# Antibody variants against a DUF35 domain-containing protein

The site on this DUF35 domain-containing protein from Alphaproteobacteria poses a problem of mixed chemistry. Its loops carry acidic side chains along with cysteines and histidines, while a strand contributes an arginine. An antibody Fv has to accommodate both signs of charge and replace the hydrogen bonds that polar groups lose when they leave water.

All structures and effects reported here are computed predictions, not measurements.

Target sequence: MPVPDATGPDQIFQRALTNGEIMLPRCDDCGAYHFFPRVLCPHCHGTAISWHPASGKGRVHTTTVVRQKPERGGDYNVCVVELEEGVRMMSRVEGIAPGDIVIDMAVTAFVGEAEGQPAVLFKPVEV

Starting Fv: VH: QITLKESGPTLVKPTQTLTLTCTFSGFSASSKKFGVSWIRQPPGKALEWLALILAKDYKRNNPSLKSRLTVTKDTSKNQVVLTMTNMDPVDTATYYCARRRARNGFAYWGQGTLVTVSS VL: DIQMTQSPSSLSTSVGDRVTITCRASQGIHKHLAWYQQKPGKAPKLLIYEASNLRSGVASRFSGSGSGTDFTFTISSLQPEDVATYFCQQNASQSITFGQGTKLEIK

Structure prediction before any mutation:
């Protein structure tokens, strides 16, 4: 069944990821960023939304280890990262053991792959 | 054609409440693009943002002063009112209202009104 | 709370000279920064918004650049009427902050 072509805020975000870019929506009225992408600002209800490249800087807000048997890929992390822009994303930190990820750890965003699709992933800031 | 003007007392005693009115023209308090902010400047010192009010009554106060500040708008009069409680001599400053949208900064300012707090 | 630090605090130079003022944010603010000119006894005047966009009606000798944490304001050739205090303002968070200002004078 054909689906009408629609350009919603989620499609804008996903299309940017396909091009290797992480774009965040910002309200031109109140100045706040938000996530998940929406047609109007969840803070002030303004409709003037513009899109900006994320700085990529964030900190781990919450973290957990999902236990998984080695034959299914082993343990992995799930975290919520708070970006410098003040938004939060559910994701994971790569390049570090799942148990070594701690709250307030500084991380950098990049476009990786999750379940065969472009996704925002994180890695530790190098010292 | 956009103008803003601050009005209110120029002398206030310590502990009193200051009430300032911003009267504006060239844009409407009922516009979906409405935004006004209050900013003050102590003599010879840096500007300090106080509060903002946007369309649909969205409000933010400077966190360092938030319990002392109330901002409201009167759409029928094209006015915004700032109330600041428990005034102290350190609050002596020129008080401005300015039109605000985050993208455009503060493009239009009132002339300012000097408020002196002394006994 | 995003702190804005300007440099220098004051500057004295000659008509026709290039003037450079910098502003540093305590965290990344993208391009969400404005520059203002303020003359004694007057309200501030917006010159530049979103780091580099010159406001309509502002002379082309004024320019801005930068993103992230480091921003530069430039007057390409100083004119006598440019004597004023200049300051930046971050607009990246819901809590607005200003730089301390740079007083510009002519020798």
């Amino acid at each position: 069944m054909p689906v009408p072509d629609a350009t919603g805020p989620d499609q804008i975000f996903q299309r940017a990821l396909t091009n290797g870019e992480i774009m965040l929506p910002r309200c031109d009225d109140c100045g706040a960023y938000h996530f998940f992408p929406r047609v109007l600002c969840p803070h002030c209800h303004g409709t003037a939304i513009s899109w900006h490249p994320a700085s990529g800087k964030g900190r781990v807000h919450t973290t957990t280890v999902v236990r998984q048997k080695p034959e299914r890929g082993g343990d992995y992390n799930v975290c919520v990262v708070e970006l410098e822009e003040g938004v939060r994303m559910m994701s994971r930190v790569e390049g570090i053991a799942p148990g070594d990820i701690v709250i307030d750890m500084a991380v950098t965003a990049f476009v990786g792959e999750a379940e065969g699709q472009p996704a925002v992933l994180f890695k530790p800031v190098e010292v | 054609q956009i103008t803003l003007k601050e009005s209110g007392p120029t002398l206030v005693k310590p502990t009193q409440t200051l009430t300032l009115t911003c009267t504006f023209s060239g844009f409407s308090a009922s516009s979906k693009k409405f935004g006004v902010s209050w900013i003050r400047q102590p003599p010879g010192k840096a500007l300090e943002w106080l509060a903002l009010i946007l369309a649909k009554d969205y409000k933010r106060n400077n966190p360092s002063l938030k319990s002392r500040l109330t901002v409201t708008k009167d759409t029928s009069k094209n006015q915004v009112v700032l109330t600041m409680t428990n005034m102290d001599p350190v609050d002596t400053a020129t008080y401005y209202c300015a039109r605000r949208r985050a993208r455009n900064g503060f493009a239009y300012w009132g002339q300012g009104t000097l408020v002196t707090v002394s006994s | 709370d995003i702190q804005m630090t300007q440099s220098p605090s004051s500057l004295s130079t000659s008509v026709g000279d290039r003037v450079t003022i910098t502003c540093r944010a305590s965290q990344g603010i993208h391009k969400h920064l404005a520059w203002y000119q303020q003359k004694p006894g007057k309200a501030p005047k917006l010159l530049i918004y979103e780091a580099s966009n010159l406001r309509s009606g502002v002379a082309s000798r004024f320019s801005g650049s930068g993103s992230g944490t480091d921003f530069t304001f430039t007057i390409s050739s100083l004119q006598p009427e440019d004597v004023a205090t200049y300051f930046c303002q971050q607009n990246a968070s819901q809590s607005i902050t200003f730089g301390q200002g740079t007083k510009l004078e002519i020798k």

Numbering is sequential along each chain and follows no antibody scheme. Each candidate is built on the current lead and compared with it, beginning with the starting Fv.

## 1. Light-chain H32F

Light-chain H32F makes a far poorer predicted binder. In the current lead, this CDR-L1 histidine hydrogen-bonds to target R26 and Y33 and rests against both, as well as target H52. The candidate has no reliable pose. Phenylalanine keeps a flat ring but lacks the nitrogens, which suggests that the hydrogen bonds matter.

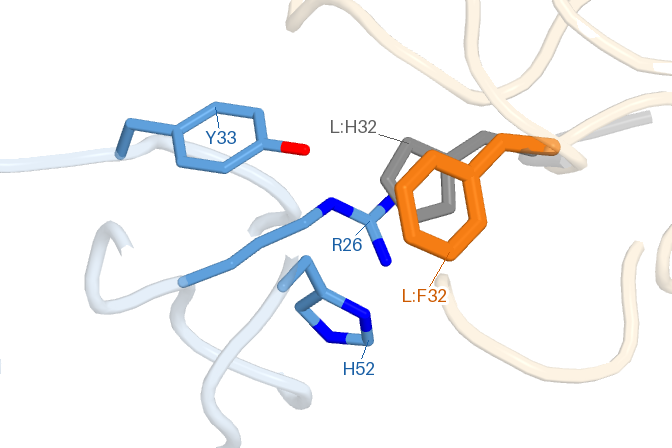
Light-chain H32F, with the old side chain in gray, the new one in orange, and target R26, Y33 and H52 in blue. Only one of the repeated predictions is pictured each time, with dashes for its possible hydrogen bonds; only those that persist from model to model count as bonds in the text.

## 2. Heavy-chain Y58W

Heavy-chain Y58W is expected to hurt. The CDR-H2 tyrosine lies against target C30, H43 and C44. The larger tryptophan may fit this patch less well, although its placement is too uncertain to show a clash.

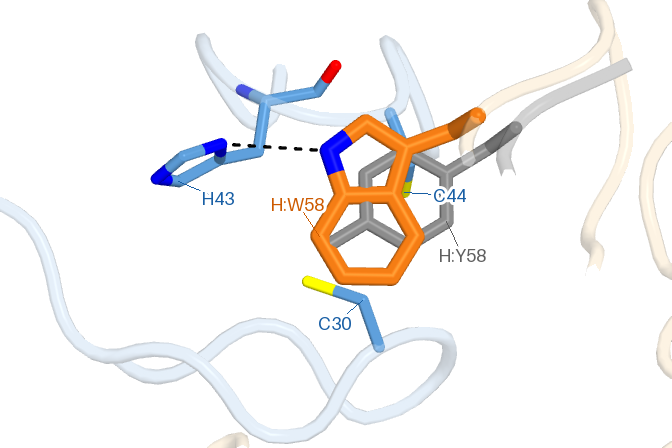
Heavy-chain Y58W beside target C30, H43 and C44.

## 3. Light-chain H32A + E50N

Computed binding falls sharply with light-chain H32A + E50N. Both original residues engage target R26, the histidine by a hydrogen bond and the CDR-L2 glutamate by a salt bridge. Removing the ring and the charge plausibly leaves that arginine poorly paired, but no dependable complex emerges and the two effects cannot be separated.

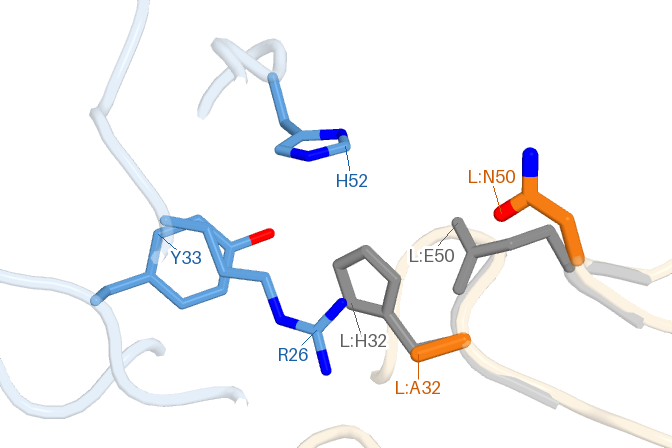
Light-chain H32A + E50N laid onto the current lead's pose, with target R26, Y33 and H52.

## 4. Light-chain N91D + A92H

Light-chain N91D + A92H is predicted to be harmful. In CDR-L3, light-chain N91 hydrogen-bonds to target R26 through its backbone, while the adjacent alanine only grazes target R26 and G31. An acid near an arginine can be favorable, but a backbone bond need not benefit from it, and histidine adds bulk. With the new geometry unresolved, either mutation could be responsible.

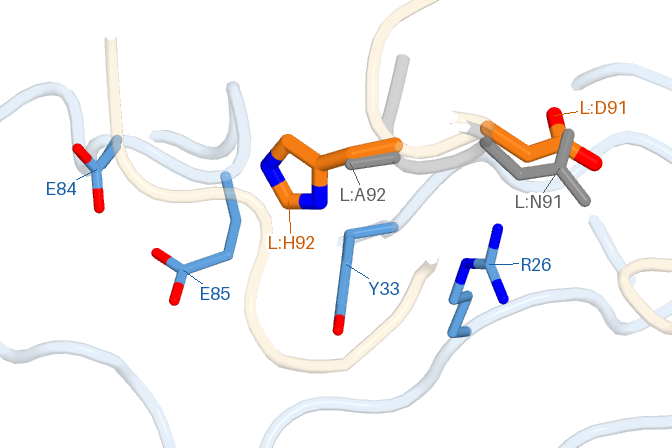
Light-chain N91D + A92H overlaid on the current lead's pose, near target R26, Y33, E84 and E85.

## 5. Light-chain H32L

Light-chain H32L is expected to hurt badly. Leucine cannot reproduce the histidine's hydrogen bonds to target R26 and Y33, and the candidate cannot be placed with confidence. Together with candidate 1, this suggests that nonpolar bulk, aromatic or aliphatic, is not enough here.

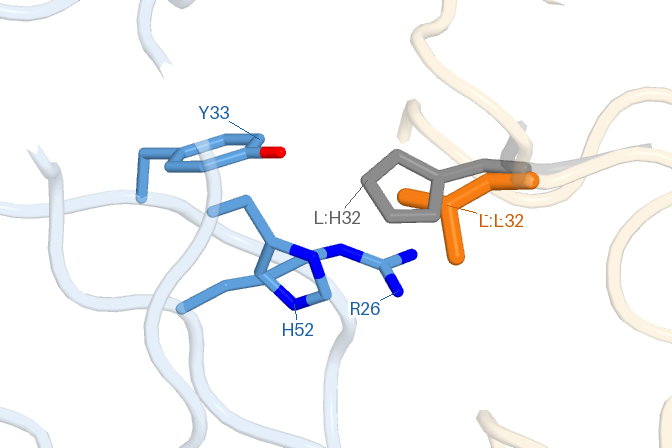
Light-chain H32L superimposed on the current lead's pose, with target R26, Y33 and H52.

## 6. Heavy-chain R101S + light-chain E50V

With heavy-chain R101S + light-chain E50V, computed binding goes down steeply. The CDR-H3 arginine forms a salt bridge with target D29, as the glutamate does with target R26. Neither replacement is charged, so lost charge pairing is a likely cause, though the pose is uncertain and each mutation's share is unknown.

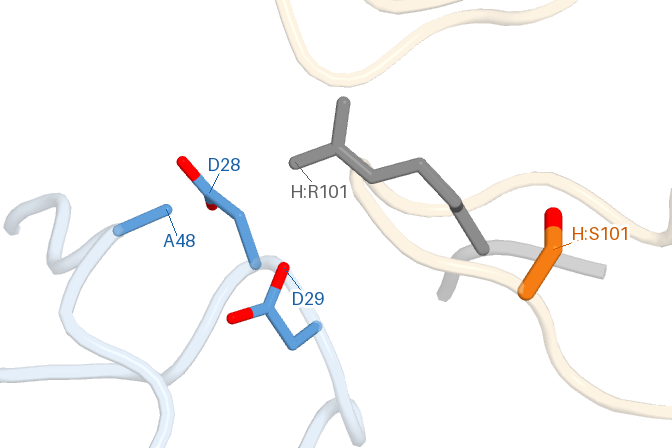
Heavy-chain R101S with target D28, D29 and A48.

## 7. Heavy-chain A55S

Heavy-chain A55S is predicted to be harmless, leaving computed binding about the same. Alanine and serine alike only brush target C44 from CDR-H2, so the added hydroxyl appears to have little to do. The mutation is not carried forward.

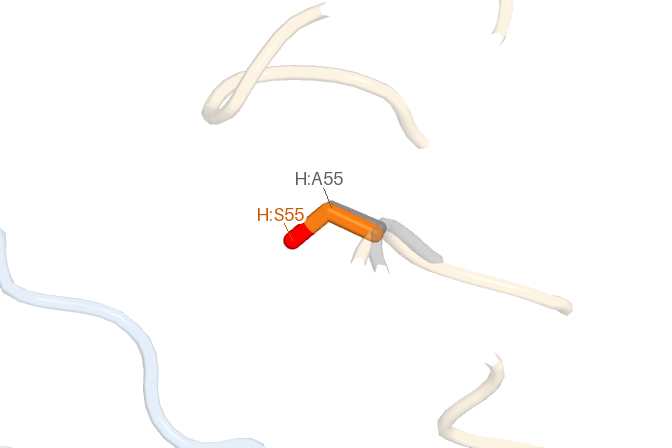
Heavy-chain A55S, with no target residue near enough to be drawn.

## 8. Heavy-chain L54Y + light-chain H32Q

Heavy-chain L54Y + light-chain H32Q gives a much poorer predicted binder. The CDR-H2 leucine sits against target D29 and C30, where tyrosine may be too large. Glutamine can hydrogen-bond, but lacks the ring that the histidine sets against target R26, Y33 and H52. Without a trustworthy pose or separate tests, both explanations remain tentative.

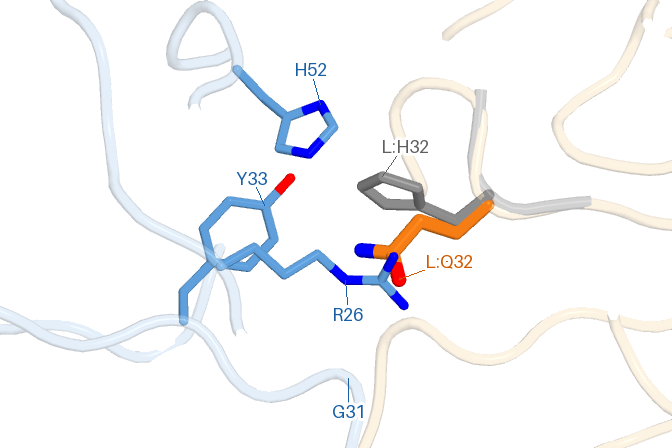
Light-chain H32Q laid onto the current lead's pose, among target R26, G31, Y33 and H52.

## 9. Light-chain H32L + Q94Y

Light-chain H32L + Q94Y is predicted to be very harmful. The histidine's hydrogen-bonding groups are again removed, and tyrosine replaces a CDR-L3 glutamine that leans on target A32. The new contacts cannot be assigned. Light-chain H32L causes a large drop alone, so all that can be said of the tyrosine is that it brings no rescue.

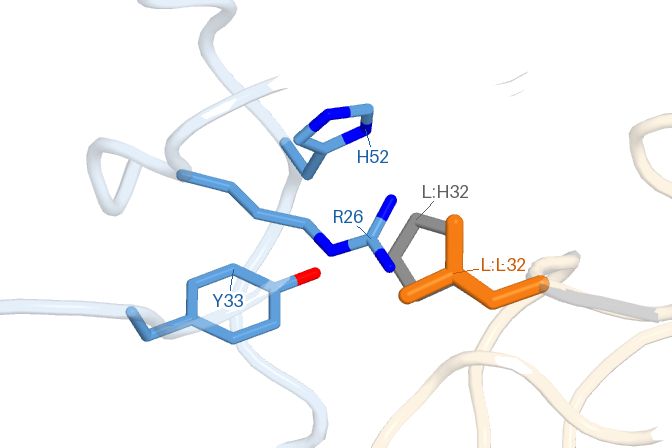
Light-chain H32L overlaid on the current lead's pose, beside target R26, Y33 and H52.

## 10. Light-chain G28A + E50K

Computed binding drops far below the current lead with light-chain G28A + E50K. The CDR-L1 glycine makes a backbone hydrogen bond to target E84, and alanine may restrict the loop's shape. Lysine puts a positive charge where the glutamate pairs with target R26. Repulsion is plausible, but the mutations are not isolated and no convincing pose supports either account.

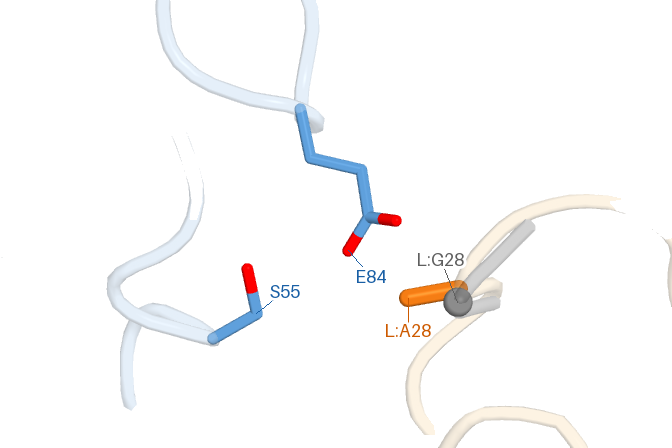
Light-chain G28A superimposed on the current lead's pose, with target S55 and E84.

## 11. Heavy-chain R100Y

Heavy-chain R100Y is expected to help, and this candidate becomes the current lead. The CDR-H3 arginine hydrogen-bonds to the backbone of target D29, whereas tyrosine only skims target D29 and C30. Elsewhere, heavy-chain R60 gains a hydrogen bond to the backbone of target C30, and light-chain Q94 loses its packing against target A32. The tyrosine's own contacts do not explain the gain, which may reflect a small resettling of the interface.

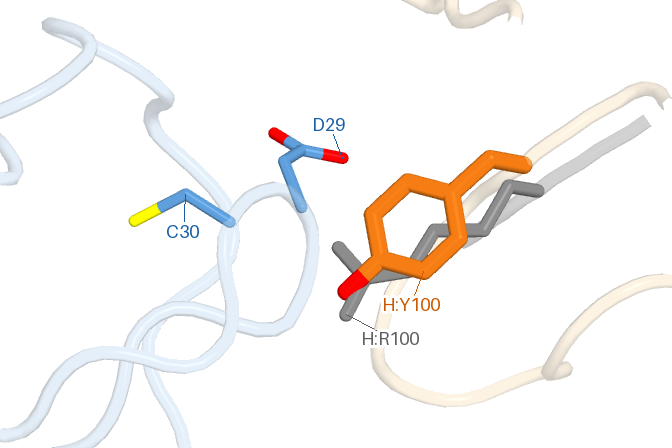
Heavy-chain R100Y next to target D29 and C30.

## 12. Heavy-chain R103K + light-chain S93R

Heavy-chain R103K + light-chain S93R yields a better predicted binder, and both mutations join heavy-chain R100Y in the current lead. In CDR-H3, lysine keeps the arginine's backbone hydrogen bond and packing with target D28 and adds a salt bridge to it. In CDR-L3, the serine has no stable target contact, while the longer arginine reaches target E84, lying against it and hydrogen-bonding to its backbone. Both new side chains suit acidic loops, and either or both may supply the gain.

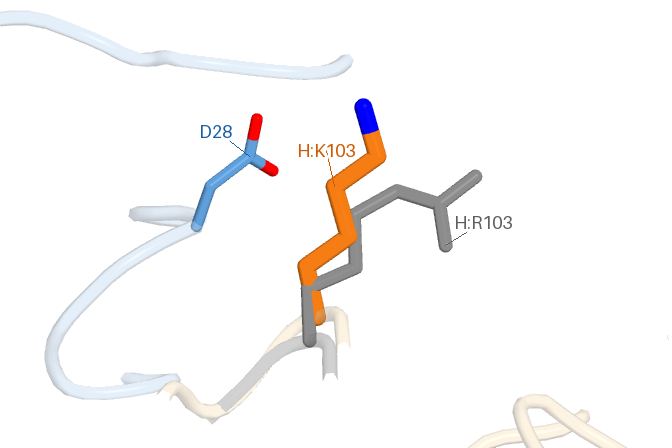
Heavy-chain R103K with target D28.

## 13. Heavy-chain A102S

Heavy-chain A102S sends computed binding sharply down. The CDR-H3 alanine makes backbone-to-backbone hydrogen bonds with target D28 and D29 and nestles against target C30. Serine instead hydrogen-bonds to target R26 and D28 and packs against the latter, while light-chain H32 loses its packing on target Y33. The hydroxyl seems to favor a different arrangement, whose new bonds do not repay the loss of backbone pairing.

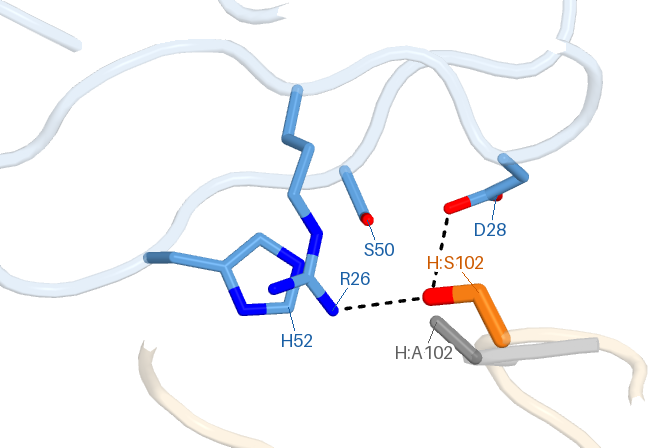
Heavy-chain A102S, with the current lead laid onto the new pose, near target R26, D28, S50 and H52.

## 14. Heavy-chain R60Y + Y100L

Heavy-chain R60Y + Y100L is expected to hurt greatly. The CDR-H2 arginine hydrogen-bonds to the backbone of target C30, while heavy-chain Y100 has only a glancing contact with target D29. The candidate's binding geometry is unresolved. Losing the arginine's bond may explain the drop, but candidate 11 suggests that heavy-chain position 100 can also matter indirectly.

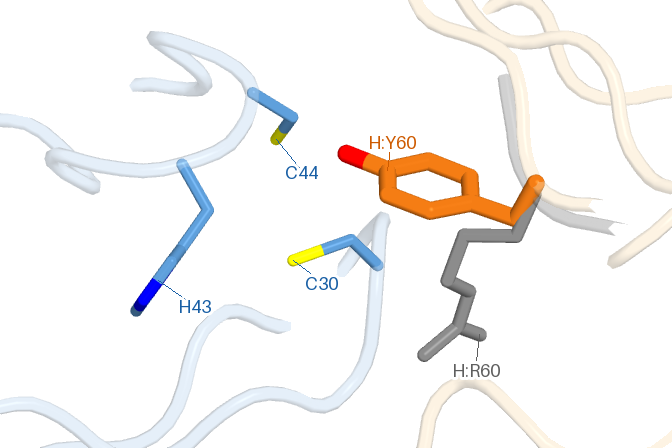
Heavy-chain R60Y overlaid on the current lead's pose, with target C30, H43 and C44.

## What the predictions favor

The best design is candidate 12, carrying heavy-chain R100Y + R103K and light-chain S93R. It is a far better predicted binder than the starting Fv, and its interface is modelled with moderate confidence.

Final Fv: VH: QITLKESGPTLVKPTQTLTLTCTFSGFSASSKKFGVSWIRQPPGKALEWLALILAKDYKRNNPSLKSRLTVTKDTSKNQVVLTMTNMDPVDTATYYCARYRAKNGFAYWGQGTLVTVSS VL: DIQMTQSPSSLSTSVGDRVTITCRASQGIHKHLAWYQQKPGKAPKLLIYEASNLRSGVASRFSGSGSGTDFTFTISSLQPEDVATYFCQQNARQSITFGQGTKLEIK

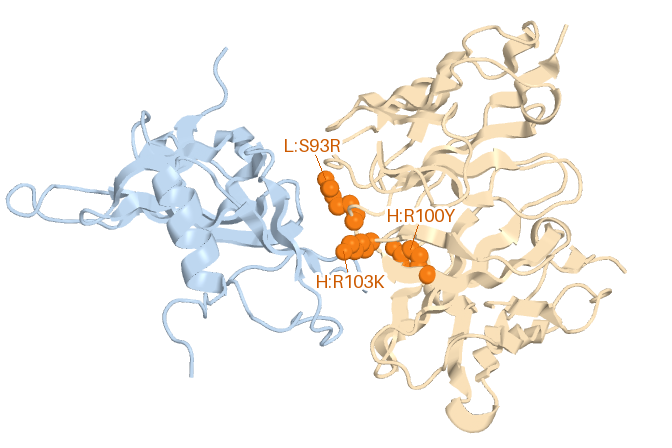
The final complex, with the target in pale blue, the binder in pale orange, and side chains that differ from the start as orange spheres.

Around target R26, the predictions favor polar partners: histidine at light-chain 32, which combines ring packing with hydrogen bonding, glutamate at light-chain 50, and the backbone of light-chain N91. The evidence is firmest for the histidine, since the other two positions change only in paired mutations.

Along target D28 to C30, they favor alanine at heavy-chain 102 with its backbone pairing intact, flanked by the salt bridges of heavy-chain R101 and K103. Tyrosine is preferred to arginine at heavy-chain 100. Heavy-chain L54 and Y58 provide packing around target C30, and heavy-chain R60 reaches its backbone. At target E84 and E85, the best design uses the long, basic light-chain R93 alongside the light-chain G28 backbone and light-chain H30, which is untested.

The clearest changes to avoid are nonpolar residues at light-chain 32, serine at heavy-chain 102 and tryptophan at heavy-chain 58. Paired mutations also argue against removing or reversing the charges that meet target R26 and D29.